Scientist: A methionine on a β-strand of Akkermansia holo-[acyl-carrier-protein] synthase lies against several side chains of a 76-residue minibinder.

The target is MSRIAGLGMDLADMERVRQALRKNGEAFALRICTPDEWAYCRKHADPVPHLAARFAAKEAVAKALGTGIGAKCAFTDVEVVRGDAGVPSILLHGAAGVTARELGITGWFLTMTHSRLSAAATVIALAQ

The starting binder is SKDDEENIEEFKKILKALKNGEYEEFKDRFQKLQLRLVNKYGLERFQKFIEAFFAIFKGGVDIEKMIKALKELINQ

Folding the sequences together gives this model.
Amino acid sequence: MSRIAGLGMDLADMERVRQALRKNGEAFALRICTPDEWAYCRKHADPVPHLAARFAAKEAVAKALGTGIGAKCAFTDVEVVRGDAGVPSILLHGAAGVTARELGITGWFLTMTHSRLSAAATVIALAQ
Amino acid sequence: SKDDEENIEEFKKILKALKNGEYEEFKDRFQKLQLRLVNKYGLERFQKFIEAFFAIFKGGVDIEKMIKALKELINQ
């Protein structure tokens, strides 16, 4: 039976994300997203809600790990992937992967959405 | 129970912060409450709650519906 190893939650302001994207273009997006994530966001008419949701999800993962975004969990160490039927999930790379393994984390639940003004995410880290 | 009433009252404060645009207060308090809820009620019941909350959130801040979702978690 899995135990709860951590929980994180975040809320991202979509207008701030839109302004950052206008000012810095793809450079901003690729500081937050892997190339595959950005490709997914860009295929929508408005990529901002999807980019903001990923920002929130990655901040939430860093909180669940207890590290915050930084040397032990960079933005691009956390990848939101989509499985069958488009269900989102979390894949960890690099330092975040190491941190999760050290904590005994074996799985994640991710819920995310956006409204008119904000994107939100909650993640739960699971350990065996 | 008294613990359940305290969680409902905390959630009302959290929703007021969200409605008022006090997002740092909302995030901090809601994360702490979510951790208490998942530890108390378990992952499956918590997932139903948080999925319901986010479904409501997509349409905006509807405090009455959001409180109902928490009460449904508590009363399962």

Colleague: That is the target's Met9, part of a sheet covered by the binder's second and third helices. All structures and binding effects here come from computational prediction, not laboratory measurement. Each step mutates the parent, the best design so far.

Scientist: F54L and F57V shrink two rings on helix 3. Phe54 covers target residues Thr111 to Thr113 and Ala120 to Thr122; Phe57 meets target Leu11, Ser115 and Ala120. Gain, loss or no change?

Colleague: A large predicted loss. No reliable bound arrangement emerges. The smaller side chains may leave the sheet poorly covered, though their effects cannot be separated.

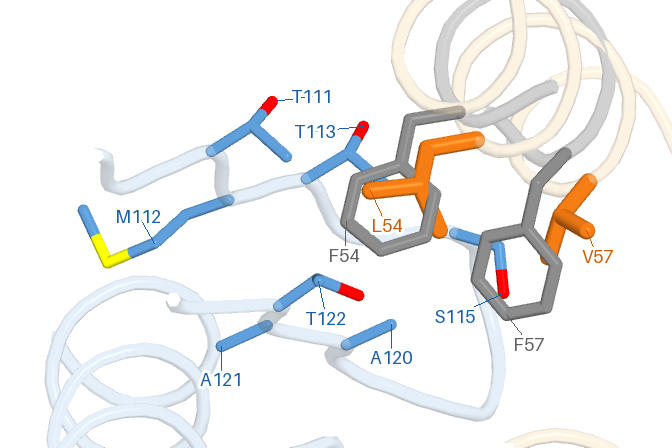
F54L and F57V, with old side chains gray and new ones orange, beside target residues in blue, including Thr113, Ala120 and Thr122. Here and below, any dashes link polar atoms that lie close in one sampled model; a bond that most other predictions lack is treated as absent in the text.

Scientist: On helix 2, Lys27 forms a salt bridge with target Asp10, and Gln34 hydrogen-bonds to target Thr122. Do K27L and Q34S reduce the binder's hold?

Colleague: Yes, the predicted hold is much weaker. The binder's placement becomes uncertain, plausibly because both polar links are disrupted.

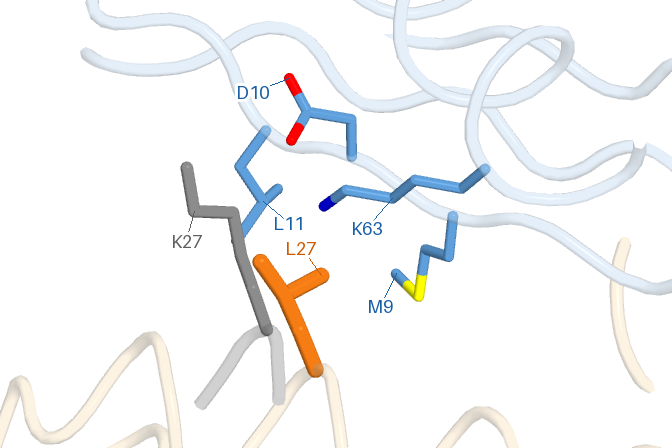
K27L beside target Met9, Asp10, Leu11 and Lys63.

Scientist: Binder Phe30 touches target Met9, whose backbone hydrogen-bonds with binder Gln31. Describe the change in affinity from F30L with Q31R.

Colleague: Predicted affinity falls sharply. Both replacements touch Met9, but the backbone bond disappears, which may explain part of the loss.

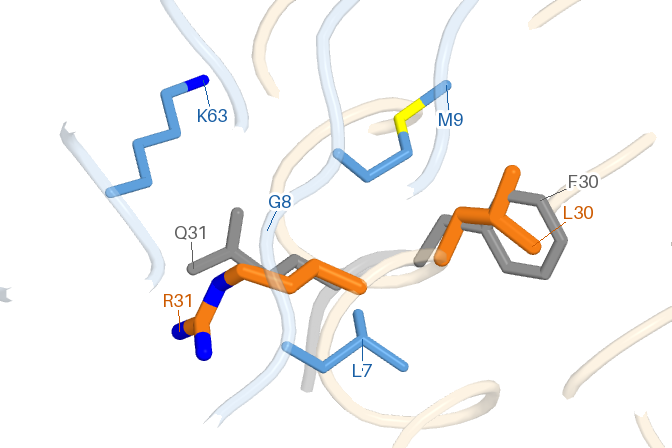
F30L and Q31R near target Gly8, Met9 and Lys63.

Scientist: V38Y enlarges a helix 2 residue resting on target Ile4. Gain, loss or no change?

Colleague: A predicted loss. Tyr38 keeps that contact and adds a hydrogen bond to Ile4's backbone, so its contacts don't explain the result.

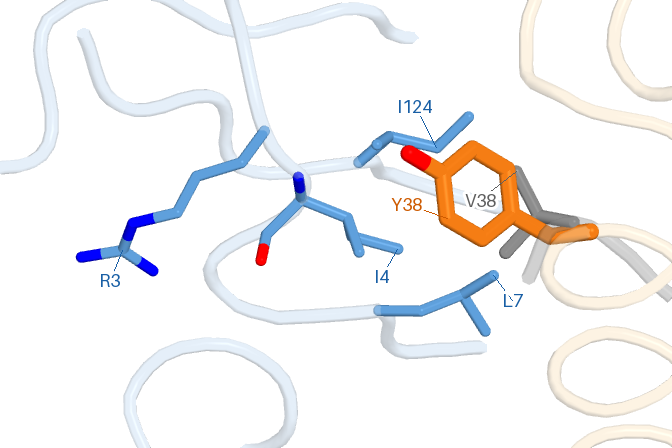
V38Y beside target Ile4, Leu7 and Ile124.

Scientist: Gln47, on helix 3, lies against target Phe109. Does Q47F loosen the hold?

Colleague: No, the modelled hold becomes firmer. Phe47 reaches target Ile124 as well as Phe109, and its ring probably suits that hydrophobic patch. This becomes the parent.

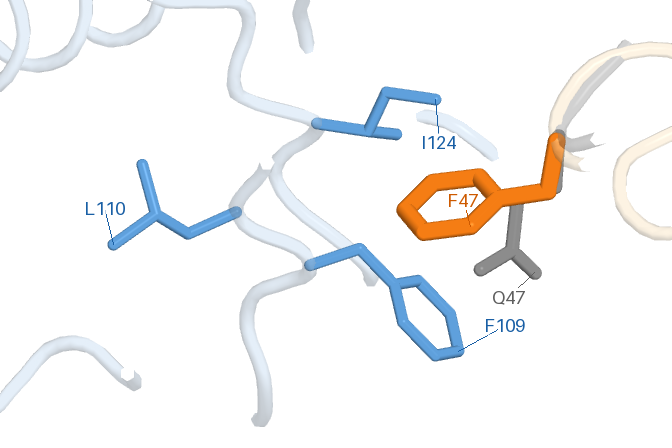
Q47F beside target Phe109 and Ile124.

Scientist: Binder Gln31 touches target Gly8 and bonds to Met9's backbone. What does Q31S do to affinity?

Colleague: Predicted affinity falls. Serine only grazes target Leu7 and Met9, and seems too short to make the hydrogen bond.

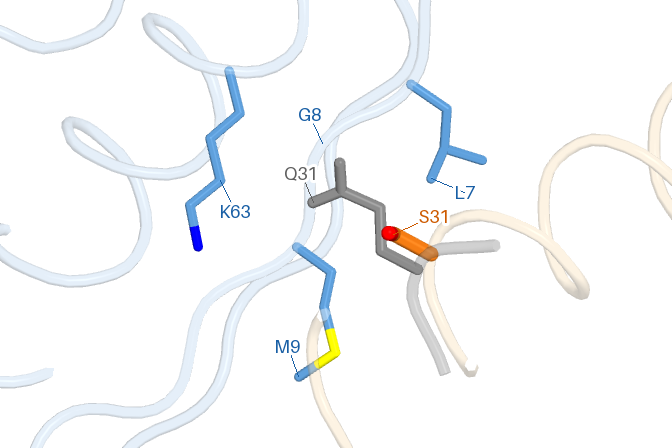
Q31S near target Leu7, Gly8 and Met9.

Scientist: On helix 2, Phe26 contacts target Met9 and Leu11, while Asn39 brushes target Ile4. Gain, loss or no change from F26L with N39Y?

Colleague: A computed loss. Tyr39 settles against Ile4, but Leu26 leaves Met9, and binder Tyr23 and Phe57 leave Leu11. That rearrangement may be costly; neither mutation is isolated.

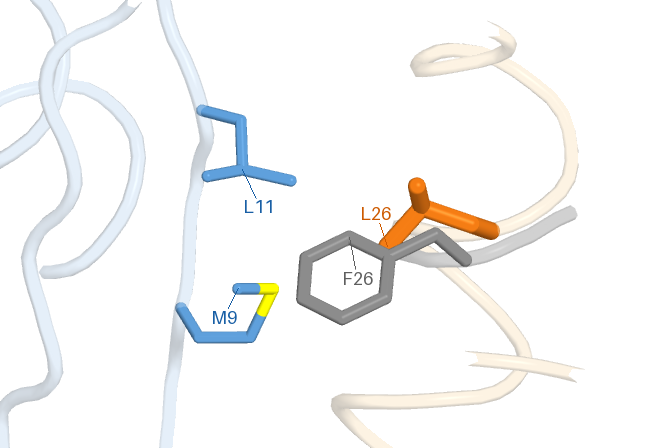
F26L beside target Met9 and Leu11.

Scientist: Binder Gln34 meets target Leu7 and Thr122, and binder Phe47 covers target Phe109 and Ile124. Do Q34Y and F47I weaken the hold?

Colleague: Yes, the predicted hold is greatly reduced. Both replacements keep those partners, including the Thr122 hydrogen bond. However, binder Gln31 and Leu43 lose some packing, so perhaps the altered shapes shift the helices.

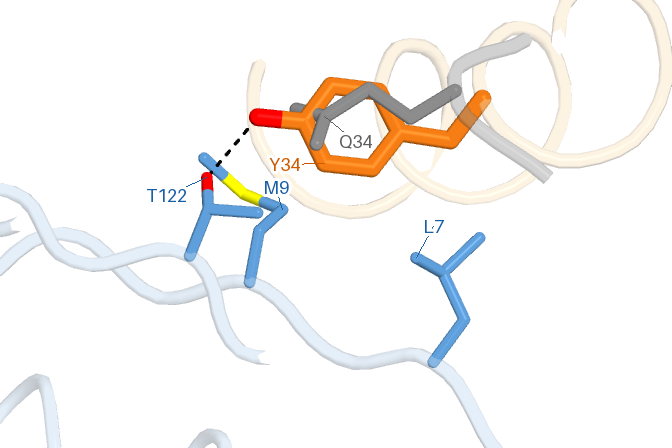
Q34Y beside target Leu7, Met9 and Thr122.

Scientist: Ile63, on binder helix 4, makes no lasting target contact. Describe the effect of I63E.

Colleague: Predicted affinity drops steeply. Glu63 makes none either, while binder Ile50 loses target Thr122. A charge replacing a hydrophobic side chain may disturb the binder's own fold.

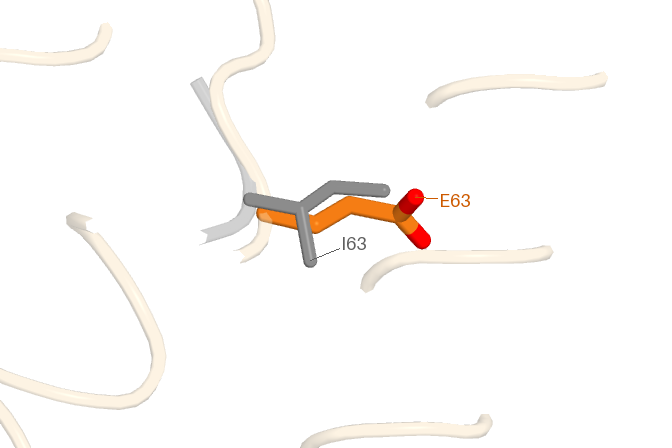
I63E, with no target residue close enough to draw.

Scientist: F47Q removes the ring beside target Phe109 and Ile124, while F54Y adds a hydroxyl to the ring over target Ala121 and Thr122. Gain, loss or no change?

Colleague: A predicted gain, giving a new parent. Gln47 loses Ile124, but Tyr54 hydrogen-bonds to Thr122 and Ala121's backbone. F54Y is now the only difference from the start, and predicted binding is far better than there, probably because the hydroxyl adds polar links while the ring still covers the sheet.

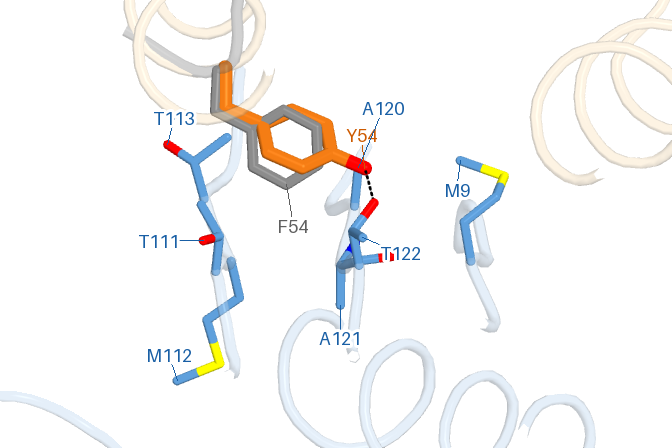
F54Y beside target Thr111, Thr113, Ala121 and Thr122.

Scientist: Binder Lys27 pairs with target Asp10, and binder Phe57 touches target Leu11, Thr113, Ser115 and Ala120. Do K27A and F57W reduce the hold?

Colleague: Yes, severely in the prediction. The salt bridge vanishes, Trp57 retains only Leu11 and Ala120, and binder Tyr54 trades its bond to target Ala121 for one to Thr113. Lost charge pairing and extra bulk could both contribute.

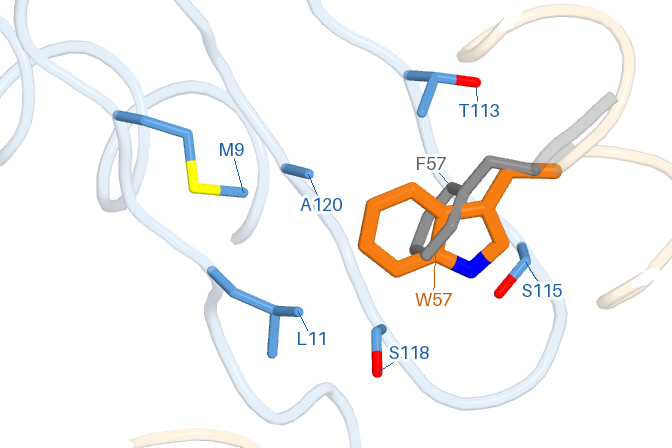
F57W near target Leu11, Thr113, Ser115 and Ala120.

Scientist: Phe46, on helix 3, spans target Leu7 and Ile124. How does affinity respond to F46I?

Colleague: Predicted affinity falls. Ile46 loses Leu7 and scarcely reaches Ile124, suggesting that this spot needs the ring's reach as well as its hydrophobicity.

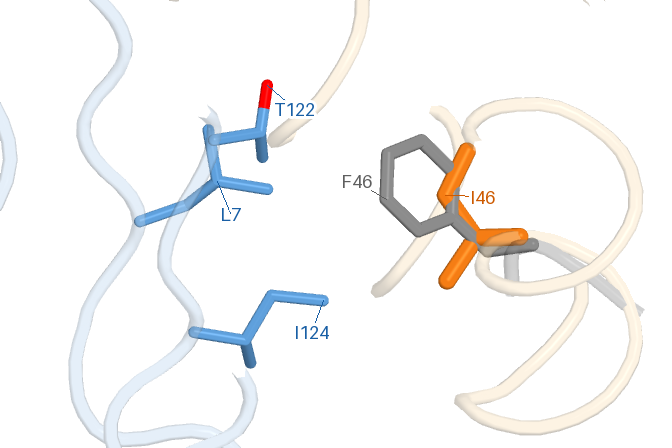
F46I beside target Leu7, Thr122 and Ile124.

Scientist: Q31T and F57M replace the glutamine bonded to target Met9 and the ring lying between target Leu11 and Ser115. Gain, loss or no change?

Colleague: A modelled loss. Thr31 lacks the backbone bond, and Met57 keeps only target Ala120. Either deficit could matter.

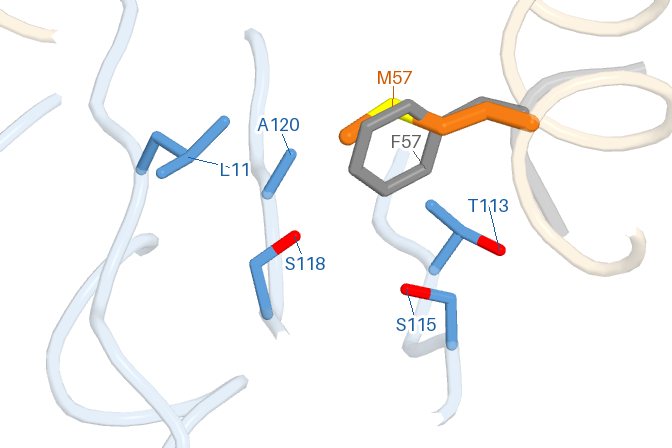
F57M near target Leu11, Ser115 and Ala120.

Scientist: Leu43, on helix 3, nestles against target Ile4, Ile124 and Leu126. Does L43G loosen the hold?

Colleague: Yes, the expected hold is far weaker. Gly43 merely skims Ile4. Removing the side chain probably uncovers the hydrophobic patch, and glycine may also destabilize the helix.

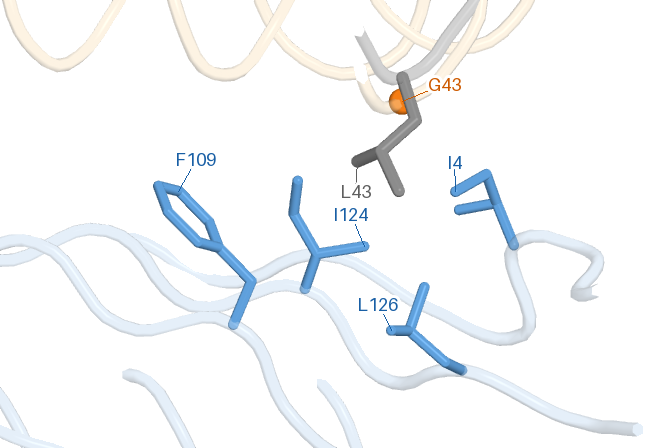
L43G beside target Ile4, Ile124 and Leu126.

Scientist: Binder Tyr54 bonds to target Ala121 and Thr122, while Gly59 on the same helix has no stable target contact. Describe the effect of Y54F with G59K.

Colleague: Predicted affinity falls sharply. Phe54 still covers the sheet but loses both hydrogen bonds, and Lys59 finds no steady partner. The missing hydroxyl could suffice, though G59K may contribute.

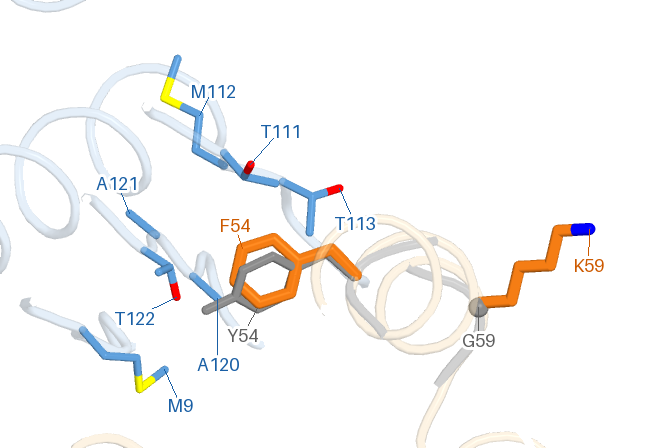
Y54F and G59K, with target residues including Thr113, Ala121 and Thr122.

Scientist: Lys58, on helix 3, lightly brushes target Thr113, His114 and Ser115. Gain, loss or no change from K58S?

Colleague: Essentially no predicted change, so the parent stays. Ser58 brushes the same residues, suggesting that lysine's length and charge add little here.

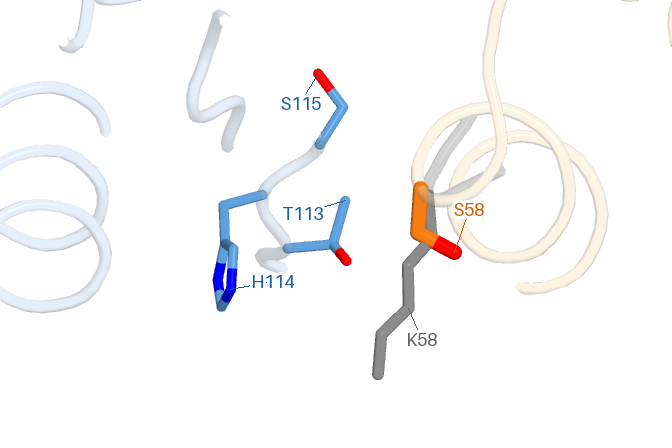
K58S near target Thr113, His114 and Ser115.

Scientist: Binder Phe30 only just touches target Met9 in this parent. Does F30K reduce the hold?

Colleague: Yes, the computed hold is much reduced. Lys30 makes fuller contact with Met9, but binder Gln34 loses its bond to target Thr122. Charge may be poorly tolerated there, or the ring may support the binder's fold.

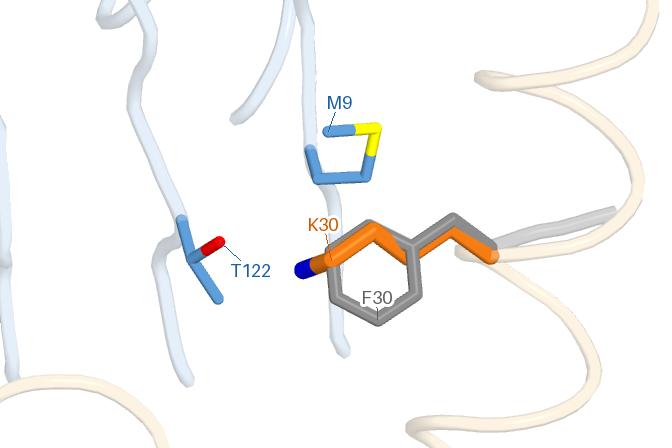
F30K beside target Met9 and Thr122.

Scientist: Binder Phe26 rests on target Met9 and Leu11. Describe the change from F26V.

Colleague: Predicted affinity holds about steady, and the parent stays. Val26 keeps only Leu11, but binder Leu18 now meets Leu11 too, and binder Tyr23 reaches target Asp13 and Ser118, perhaps compensating. Similar shifts accompany F26L with N39Y, so losing Met9 here is unlikely to explain that pair's loss alone.

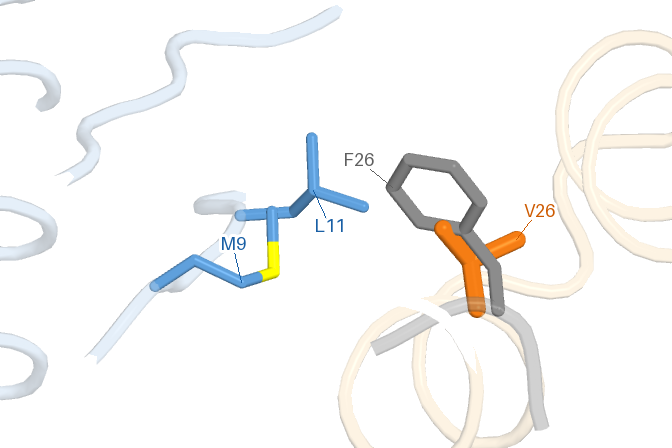
F26V beside target Met9 and Leu11.

Scientist: Which design comes out best overall?

Colleague: The starting binder carrying only F54Y, predicted to bind far better than the original.

Its sequence is SKDDEENIEEFKKILKALKNGEYEEFKDRFQKLQLRLVNKYGLERFQKFIEAFYAIFKGGVDIEKMIKALKELINQ

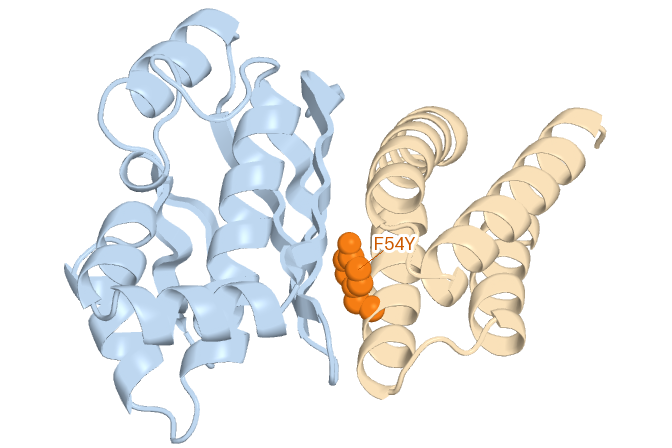
The final complex, with the target pale blue, the binder pale orange and its changed side chain, Tyr54, as orange spheres.

Scientist: What does this target want from a binder?

Colleague: The predictions favor hydrophobic cover across the sheet, secured by well-placed polar links. On binder helix 3, that means tyrosine at 54 to bond with target Ala121 and Thr122, leucine at 43 and phenylalanine at 46. Phenylalanine also looks preferable at 57, although it is only changed in pairs. Phenylalanine at 47 helps the starting design but is untested alongside Tyr54.

On helix 2, they favor glutamine at 31, long enough to reach target Met9's backbone. Paired mutations also suggest keeping Lys27 for target Asp10 and Gln34 for target Thr122. The binder tolerates valine at 26 and serine at 58.

The predictions argue against shortening binder residues 31, 43 or 46, putting tyrosine at 38, or placing charges at Phe30 and Ile63, which appear to matter despite little or no target contact.